Mutating a nanobody against a peptidylprolyl isomerase

The nanobody covers a pocket on its target, a peptidylprolyl isomerase, that is lined with aromatic and aliphatic side chains. It also covers the bordering loops and a neighbouring stretch of beta sheet.

Target sequence: MGVQVEVVEAGGGTRKPKHGEVVHCHYTGRLEDGTVFDSSVSRGKPLTFLIGIGAVIKGWDEGIAQMSLGSKAKLTCSPDYGYGDEGAPPAIPPGAVLIFDVELLQIGDEKAAKSKSSCAIQ

Starting nanobody: QVQLVESGGGLVQAGGSLRLSCAASRSLGLKYDIGWYRQAPGKQRELVADITVVGITDYADSVKGRFTIARDNAKNTAYLQMNSLKPEDTAVYYCNAKRPLFIGDELWGQGTQVTVSS

Co-folded model of the target and the binder:
């Protein structure tokens, strides 16, 4: 029930978004069967919104607030934290559970540090 | 229900300027990105410009350098400044508001005619 946040990659710090802050995210959204219904990654343009004010679905307002800057997480949103019993046909069926891969890239003017595996310097 | 009302259209000579306004009937809060679309007779509606709640802008290639989108969140109004107008800019211009991640939640105005004579 609600949103489950499974951190896949830590961001290297403890900075989390507060209510009303601007956040920038890359994401891919899938249905339970794996069907991609939306993605910012293929567009090359992060999604930008103010968190905690209902600009996005409830699963994002609550789930991304638990993420640290620069982290990657899997968000699993129950229907009531997504589009409910009605869905948003044709893309989102009634009662759909939504699964998001999310990378929190920026909070306000604070950008995530580069956490690449480039530590193998020659 | 929030309504979007466009204004500022009209007849203008090529090379001229117009400023379109899109006023919301009540506060959109900081939840909606705003866009301007246009549709010429016999053509599909196309995106002209959009602007996020925080002022990040994007433009169609055909209008870059000539058109500027802006918003005043305190007045619940968005603007499209159109300079160096060309006859091919002739169209009905529509204001659109949509939530960033909320499929199916968008608002449209009724449109304002822009006619650019040669």
């Amino acid at each position: 029930m609600g949103v489950q946040v499974e951190v896949v990659e830590a961001g290297g710090g403890t900075r989390k978004p507060k209510h009303g802050e601007v956040v920038h995210c890359h994401y891919t959204g899938r249905l339970e069967d794996g069907t991609v219904f939306d993605s910012s990654v293929s567009r090359g343009k992060p999604l930008t919104f103010l968190i905690g004010i209902g600009a996005v679905i409830k699963g994002w307002d609550e789930g991304i607030a638990q993420m640290s800057l620069g982290s990657k997480a899997k968000l699993t949103c129950s229907p009531d934290y997504g589009y409910g019993d009605e869905g948003a046909p044709p893309a989102i069926p009634p009662g759909a559970v939504l699964i998001f891969d999310v990378e929190l890239l920026q909070i306000g003017d604070e950008k995530a540090a580069k956490s690449k595996s480039s530590c193998a310097i020659q | 229900q929030v309504q979007l009302v466009e204004s500022g259209g009209g007849l203008v000579q090529a090379g001229g300027s117009l400023r379109l306004s899109c006023a919301a009937s009540r506060s959109l809060g900081l939840k909606y990105d705003i866009g301007w679309y246009r549709q010429a007779p016999g053509k599909q509606r196309e995106l002209v410009a959009d602007i996020t709640v925080v002022g990040i802008t994007d433009y169609a290639d055909s209008v870059k350098g000539r058109f500027t989108i802006a918003r005043d969140n305190a007045k619940n109004t968005a603007y499209l400044q159109m300079n160096s107008l060309k006859p091919e800019d002739t169209a009905v211009y529509y204001c659109n508001a949509k939530r960033p991640l909320f499929i199916g939640d968008e608002l449209w105005g009724q449109g304002t005619q822009v006619t650019v004579s040669s």

All structures and changes in binding described here come from computer prediction, and none was measured at the bench. Residues are numbered sequentially along each chain, without an antibody numbering scheme. Mutations are always in the nanobody, whose binding loops are CDR1, CDR2 and CDR3. Each variant is built from and compared with the reference, the best design so far.

1. What does Leu30Val/Lys31Arg/Leu101Asn do? In CDR1, Leu30 touches target Leu50, and Lys31 lies along the target's Ile53–Ala55 loop. CDR3's Leu101 sits in the target pocket among Tyr27, Leu47, Val56, Ile57, Trp60 and Phe100. The variant is expected to be a much weaker binder. It cannot be placed reliably, but polar asparagine in an oily pocket is a plausible cause.

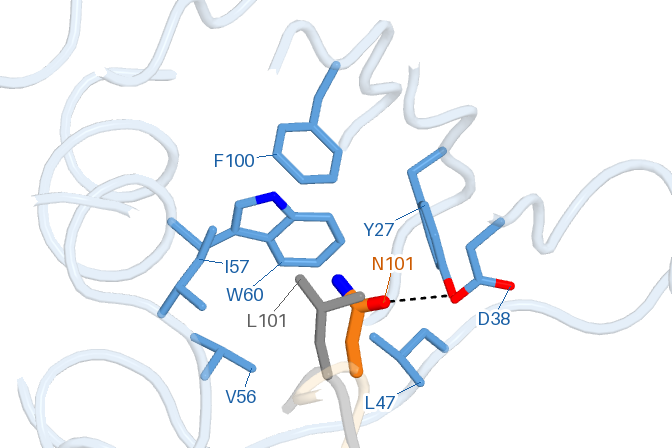
Leu101Asn, with the old side chain gray, the new one orange and target residues, including Tyr27, Trp60 and Phe100, blue. In every panel, a dashed line is a polar contact in that particular model; the text follows the consensus of the predictions, so the two can differ.

2. How does Phe102Arg fare? This CDR3 phenylalanine rests against target Val56, Ile57 and Tyr83. The mutation is predicted to be helpful, and the variant becomes the reference. Arginine keeps the Val56 and Ile57 contacts, while the backbone of binder Leu101 switches its hydrogen bond from target Ile57 to Tyr83. Arginine's long stem probably supplies packing while its charged tip stays in water.

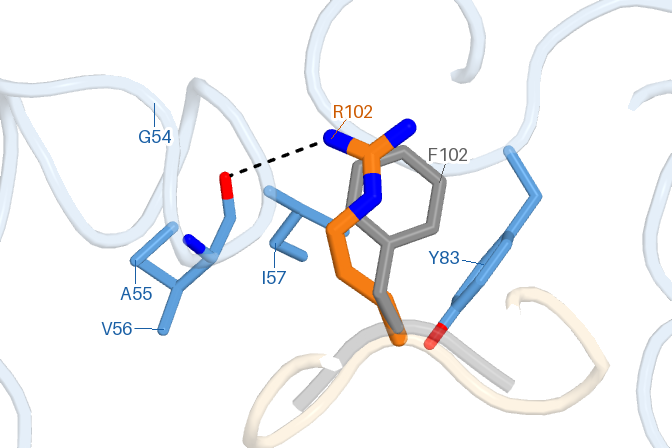
Phe102Arg beside target Val56, Ile57 and Tyr83.

3. What about Leu101Ile/Arg102Asn? Leu101 fills the pocket, and Arg102 covers target Val56 and Ile57. This pair is predicted to be harmful. Ile101 loses target Leu47 and Ile57, and Asn102 trades packing against Ile57 for a hydrogen bond to its backbone. Poorer nonpolar contact at either position may be responsible.

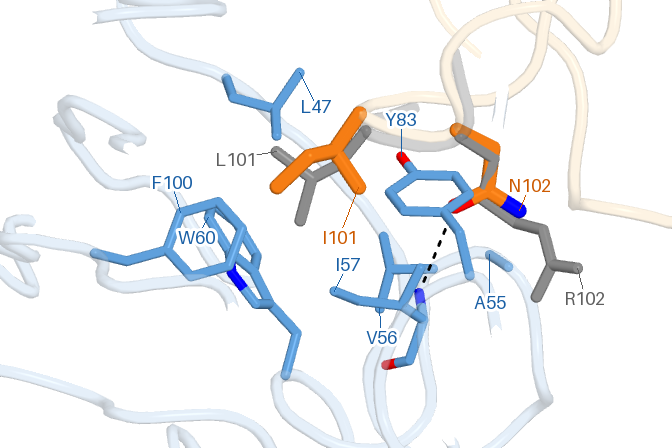
Leu101Ile/Arg102Asn with target Leu47, Val56, Ile57 and Trp60.

4. Does Thr52Asn/Glu106Gln make a difference? Neither Thr52 in CDR2 nor Glu106 in CDR3 touches the target consistently. The variant is expected to be a stronger binder, and both mutations are carried forward. Asn52 now meets Thr48 on a target strand, Gln106 stays out of contact, and binder Leu101 loses target Phe100. The added contact may explain the gain, though neither mutation is tested alone.

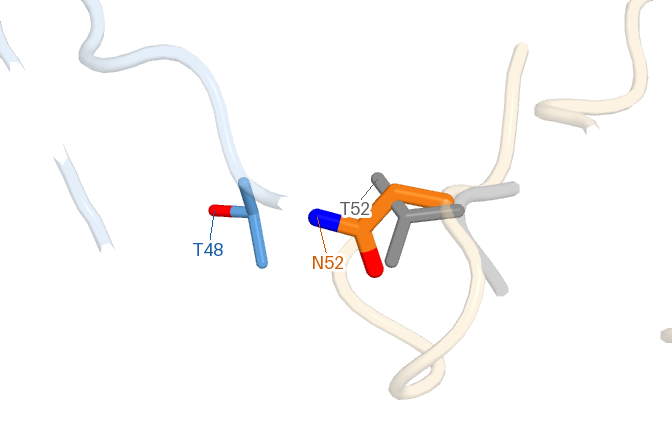
Thr52Asn beside target Thr48.

5. What follows from Asn52Trp? Asn52 leans on target Thr48. The mutation is predicted to be very harmful. Tryptophan reaches target Lys45 as well as Thr48, and neighbouring CDR2 residues gain contacts too, so the contacts do not explain the loss. The ring may be too bulky to sit comfortably here.

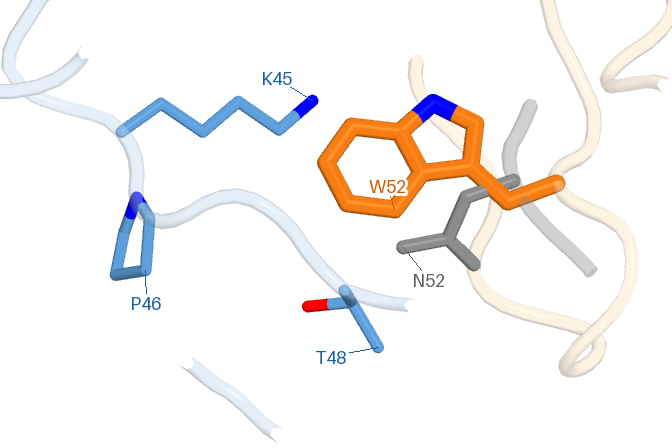
Asn52Trp with target Lys45, Pro46 and Thr48.

6. How does CDR2 respond to Ile56Gly/Asp58Ala? Ile56 grazes target His24 and Thr48, and Asp58 forms a salt bridge with target Lys45. The result is expected to be a far weaker binder. Gly56 makes no lasting contact, and Ala58 only brushes the lysine. Losing the charge pair is a likely cost, and glycine may also loosen the loop.

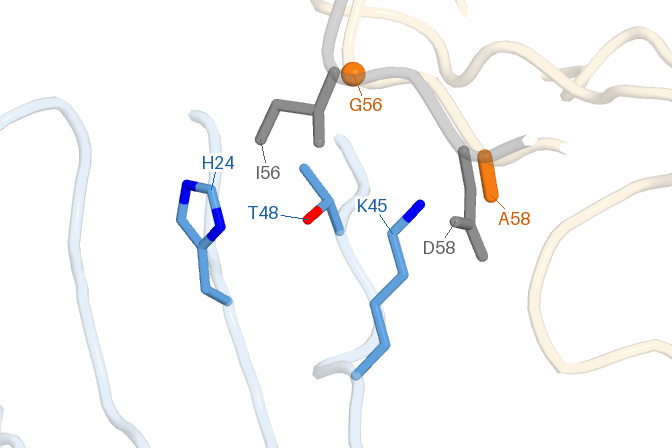
Ile56Gly/Asp58Ala with target His24, Lys45 and Thr48.

7. What is the effect of Asp33Glu/Ile56Phe? Asp33 in CDR1 lightly touches target Thr48, while Ile56 skims that residue and target His24. Together the mutations are predicted to be very harmful. Both new side chains make only glancing contact, while binder Val54 gains target Thr48 and binder Leu101 regains target Phe100. These contacts offer no clear explanation.

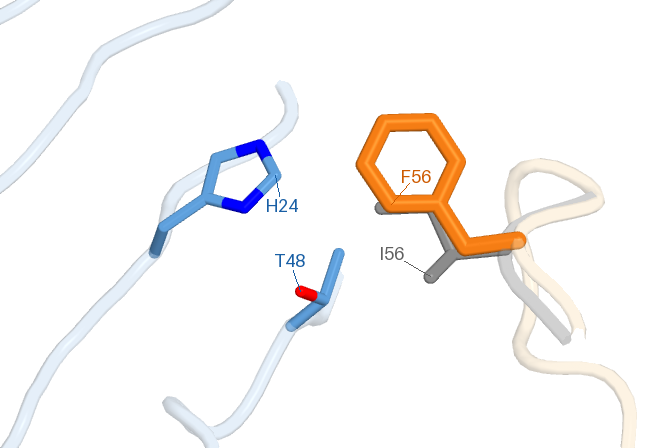
Ile56Phe near target His24 and Thr48.

8. What happens with Gly29Phe/Lys31Arg/Ile34Met in CDR1? Only Lys31 engages the target, touching Ile53 and Ala55 and hydrogen bonding to the Ile53 backbone. This variant is expected to be a stronger binder and becomes the reference. Arg31 keeps those interactions and adds target Gly54, while binder Pro100 gains target Ala55. A closer fit to this loop may help, but Phe29 and Met34, though out of contact, could contribute indirectly.

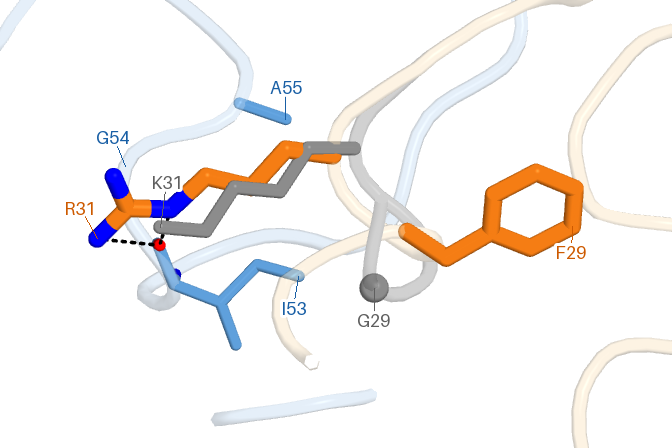
Gly29Phe/Lys31Arg with target Ile53, Gly54 and Ala55.

9. How does Thr57Pro/Pro100Glu compare? Thr57 in CDR2 grazes target Lys45, and Pro100 in CDR3 nestles against target Leu47, Phe49 and Ala55. It is expected to be a much weaker binder. Glu100 forms a salt bridge with target Arg43 but gives up Phe49 and Ala55, and Pro57 has no stable contact. The charge pair probably cannot repay the lost packing, or the new proline may distort CDR2.

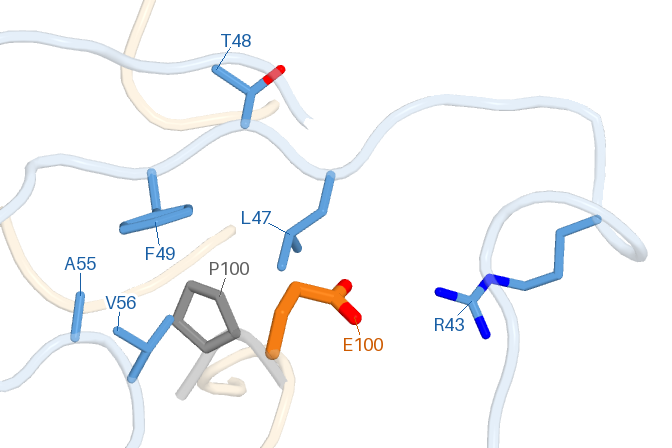
Pro100Glu among target Arg43, Leu47, Phe49 and Ala55.

10. Does Val54Leu matter? Val54 in CDR2 sits against Val22 on a target strand. The mutation is predicted to be strongly harmful. Leucine keeps that contact and adds target Thr48, so the cause is not evident. Perhaps the longer side chain fits this part of the sheet poorly.

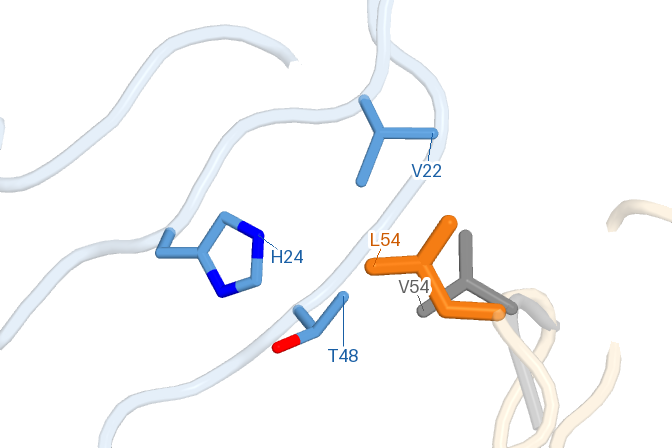
Val54Leu beside target Val22, His24 and Thr48.

11. What comes of Arg31Asn/Arg99Pro/Arg102Tyr? Arg31 hydrogen bonds to the target backbone at Ile53, CDR3's Arg99 does so at Gly54 and Ala55, and Arg102 covers target Val56 and Ile57. The variant is expected to be a far weaker binder. No dependable binding arrangement emerges. Proline cannot donate hydrogen bonds, which may be part of the reason.

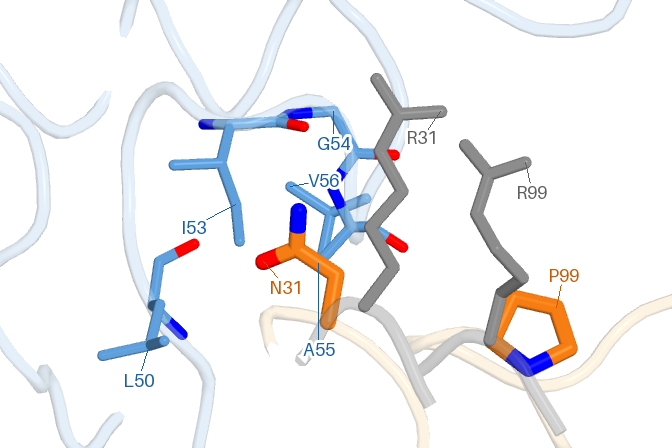
Arg31Asn/Arg99Pro, overlaid on the earlier design's pose, with target Ile53, Gly54 and Ala55.

12. And Val53Trp/Arg102Val? Val53 in CDR2 contacts target Phe49 and Leu50, and Arg102 lies over target Val56 and Ile57. The combination is predicted to be very harmful. The modelled complex is too uncertain to show contacts. Tryptophan might crowd the strand, or valine might lack the reach of arginine.

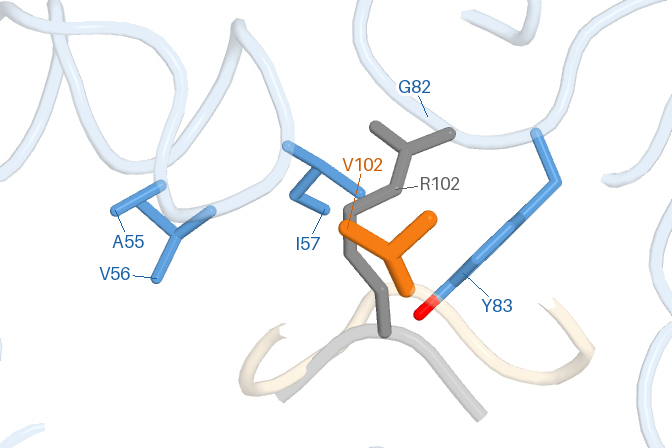
Arg102Val with target Val56, Ile57 and Tyr83.

13. How does CDR3 take Arg99Phe/Pro100Met? Arg99 bonds to the backbone of target Gly54 and Ala55, while Pro100 meets target Leu47, Phe49 and Ala55. This design is expected to be a much weaker binder. Its position on the target is unresolved. Losing arginine's hydrogen bond donors, proline's rigidity or both could account for that.

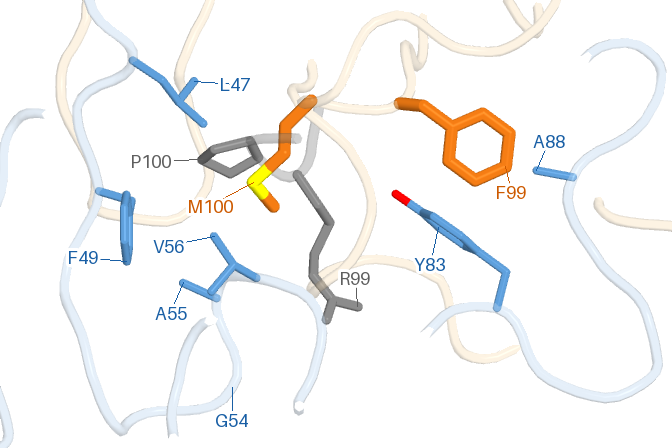
Arg99Phe/Pro100Met with target Leu47, Phe49, Gly54 and Ala55.

14. What does Arg99Asn do alone? Arg99 hydrogen bonds to target Gly54 and Ala55. The mutation is predicted to be harmful. Asn99 merely brushes Ala55, although binder Ile103 gains packing against target Tyr83. Asparagine can donate hydrogen bonds but is probably too short to make these ones.

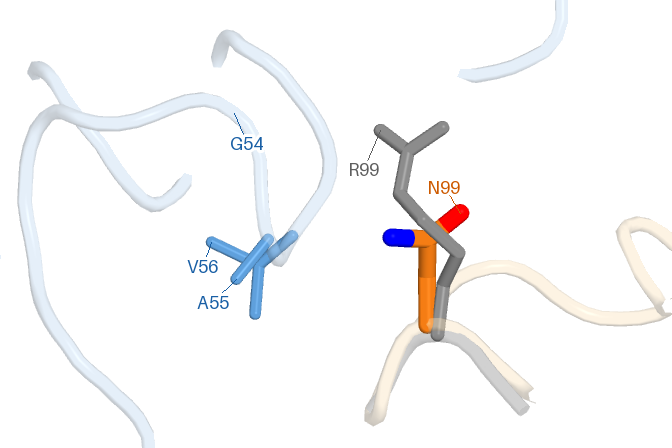
Arg99Asn beside target Gly54, Ala55 and Val56.

15. Where does Arg31Lys/Pro100Tyr/Arg102Ser lead? Arg31 holds the target's Ile53–Ala55 loop, Pro100 touches its Leu47, Phe49 and Ala55, and Arg102 its Val56 and Ile57. The set is predicted to be strongly harmful. Lys31 loses target Ile53, Tyr100 keeps only target Leu47, and Ser102 falls out of contact. Binder Asp50 gains a salt bridge with target Lys45, but hydrogen bonds to target Ala55 and Tyr83 are lost elsewhere, suggesting a broadly shifted interface.

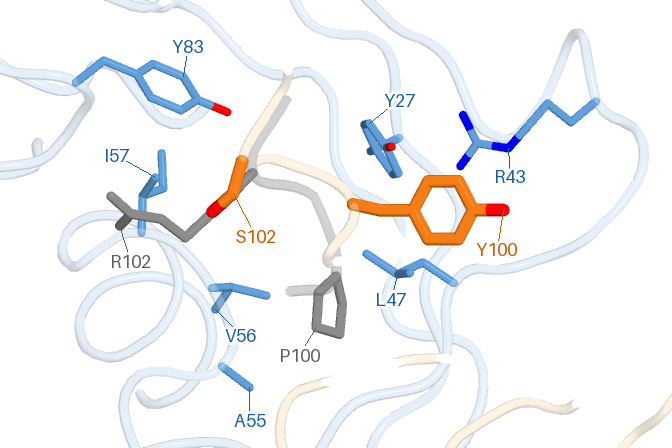
Pro100Tyr/Arg102Ser with target Leu47, Ala55, Val56 and Ile57.

16. What results from Asn52Gln/Arg99Ile? Asn52 touches target Thr48, and Arg99 bonds to target Gly54 and Ala55. The variant is expected to be a far weaker binder. It has no trustworthy placement. Isoleucine's side chain cannot replace those hydrogen bonds, a likely cost, while glutamine's share is unknown.

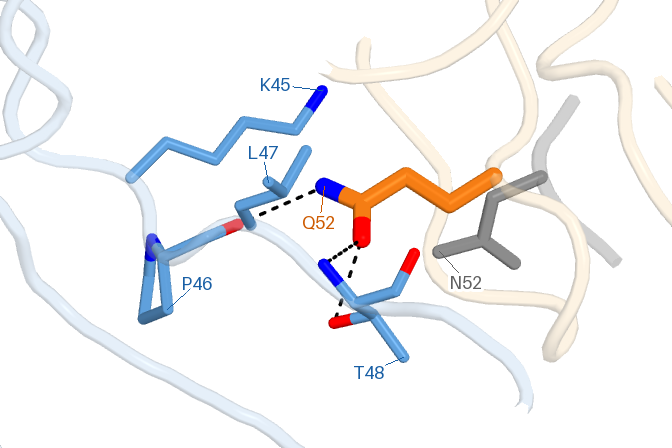
Asn52Gln near target Lys45, Leu47 and Thr48.

17. How does Leu30Ile/Ile56Leu/Leu101Asn turn out? Leu30 touches target Leu50, Ile56 skims target His24 and Thr48, and Leu101 occupies the pocket. These mutations are predicted to be very harmful. Ile30 adds target Ile53 and Leu56 keeps the same light contacts. Asn101 retains its backbone bond to target Tyr83 but packs against target Trp60 alone, pointing to a poorly filled pocket as the likeliest cause.

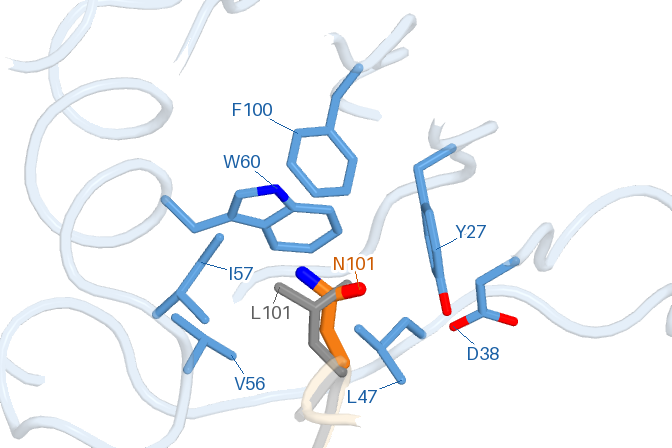
Leu101Asn among target Tyr27, Leu47, Val56, Ile57 and Trp60.

The best design is variant 8, which carries Gly29Phe/Lys31Arg/Ile34Met/Thr52Asn/Phe102Arg/Glu106Gln and is expected to be a much stronger binder than the starting nanobody.

Its sequence: QVQLVESGGGLVQAGGSLRLSCAASRSLFLRYDMGWYRQAPGKQRELVADINVVGITDYADSVKGRFTIARDNAKNTAYLQMNSLKPEDTAVYYCNAKRPLRIGDQLWGQGTQVTVSS

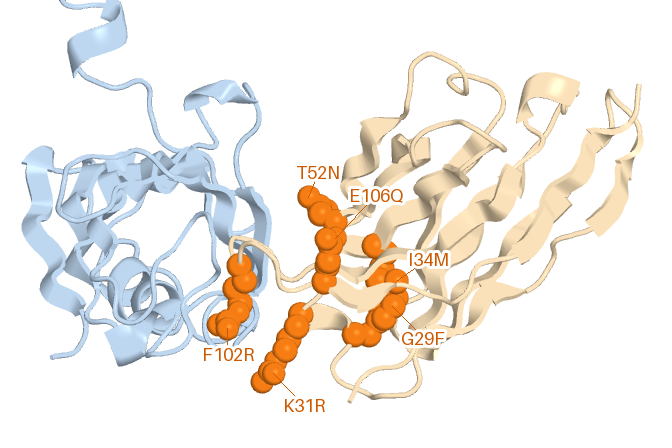
The final complex, with the target pale blue, the nanobody pale orange and side chains that differ from the start as orange spheres.

What does this target want from a binder? The predictions favor a nonpolar CDR3 core: Leu101 in the pocket, Pro100 against target Leu47 and Phe49, and Ile103 against target Phe37 and Ile92, with backbone hydrogen bonds to target Tyr83. Around that core they favor arginines at binder positions 31, 99 and 102, long enough to bond to or lie along the target's Ile53–Ile57 loop. Single mutations support Arg99 and Arg102, whereas the evidence for positions 31, 100 and 101 comes from combinations.

In CDR2, the predictions favor modest side chains at Asn52, Val53 and Val54 against the target's sheet, and an acidic Asp58 opposite target Lys45. They argue against extra bulk at binder positions 52 and 54, a polar residue at 101, and replacing Arg99 or Pro100. Added contacts alone are a poor guide, since several variants gain them and are still expected to be weaker binders.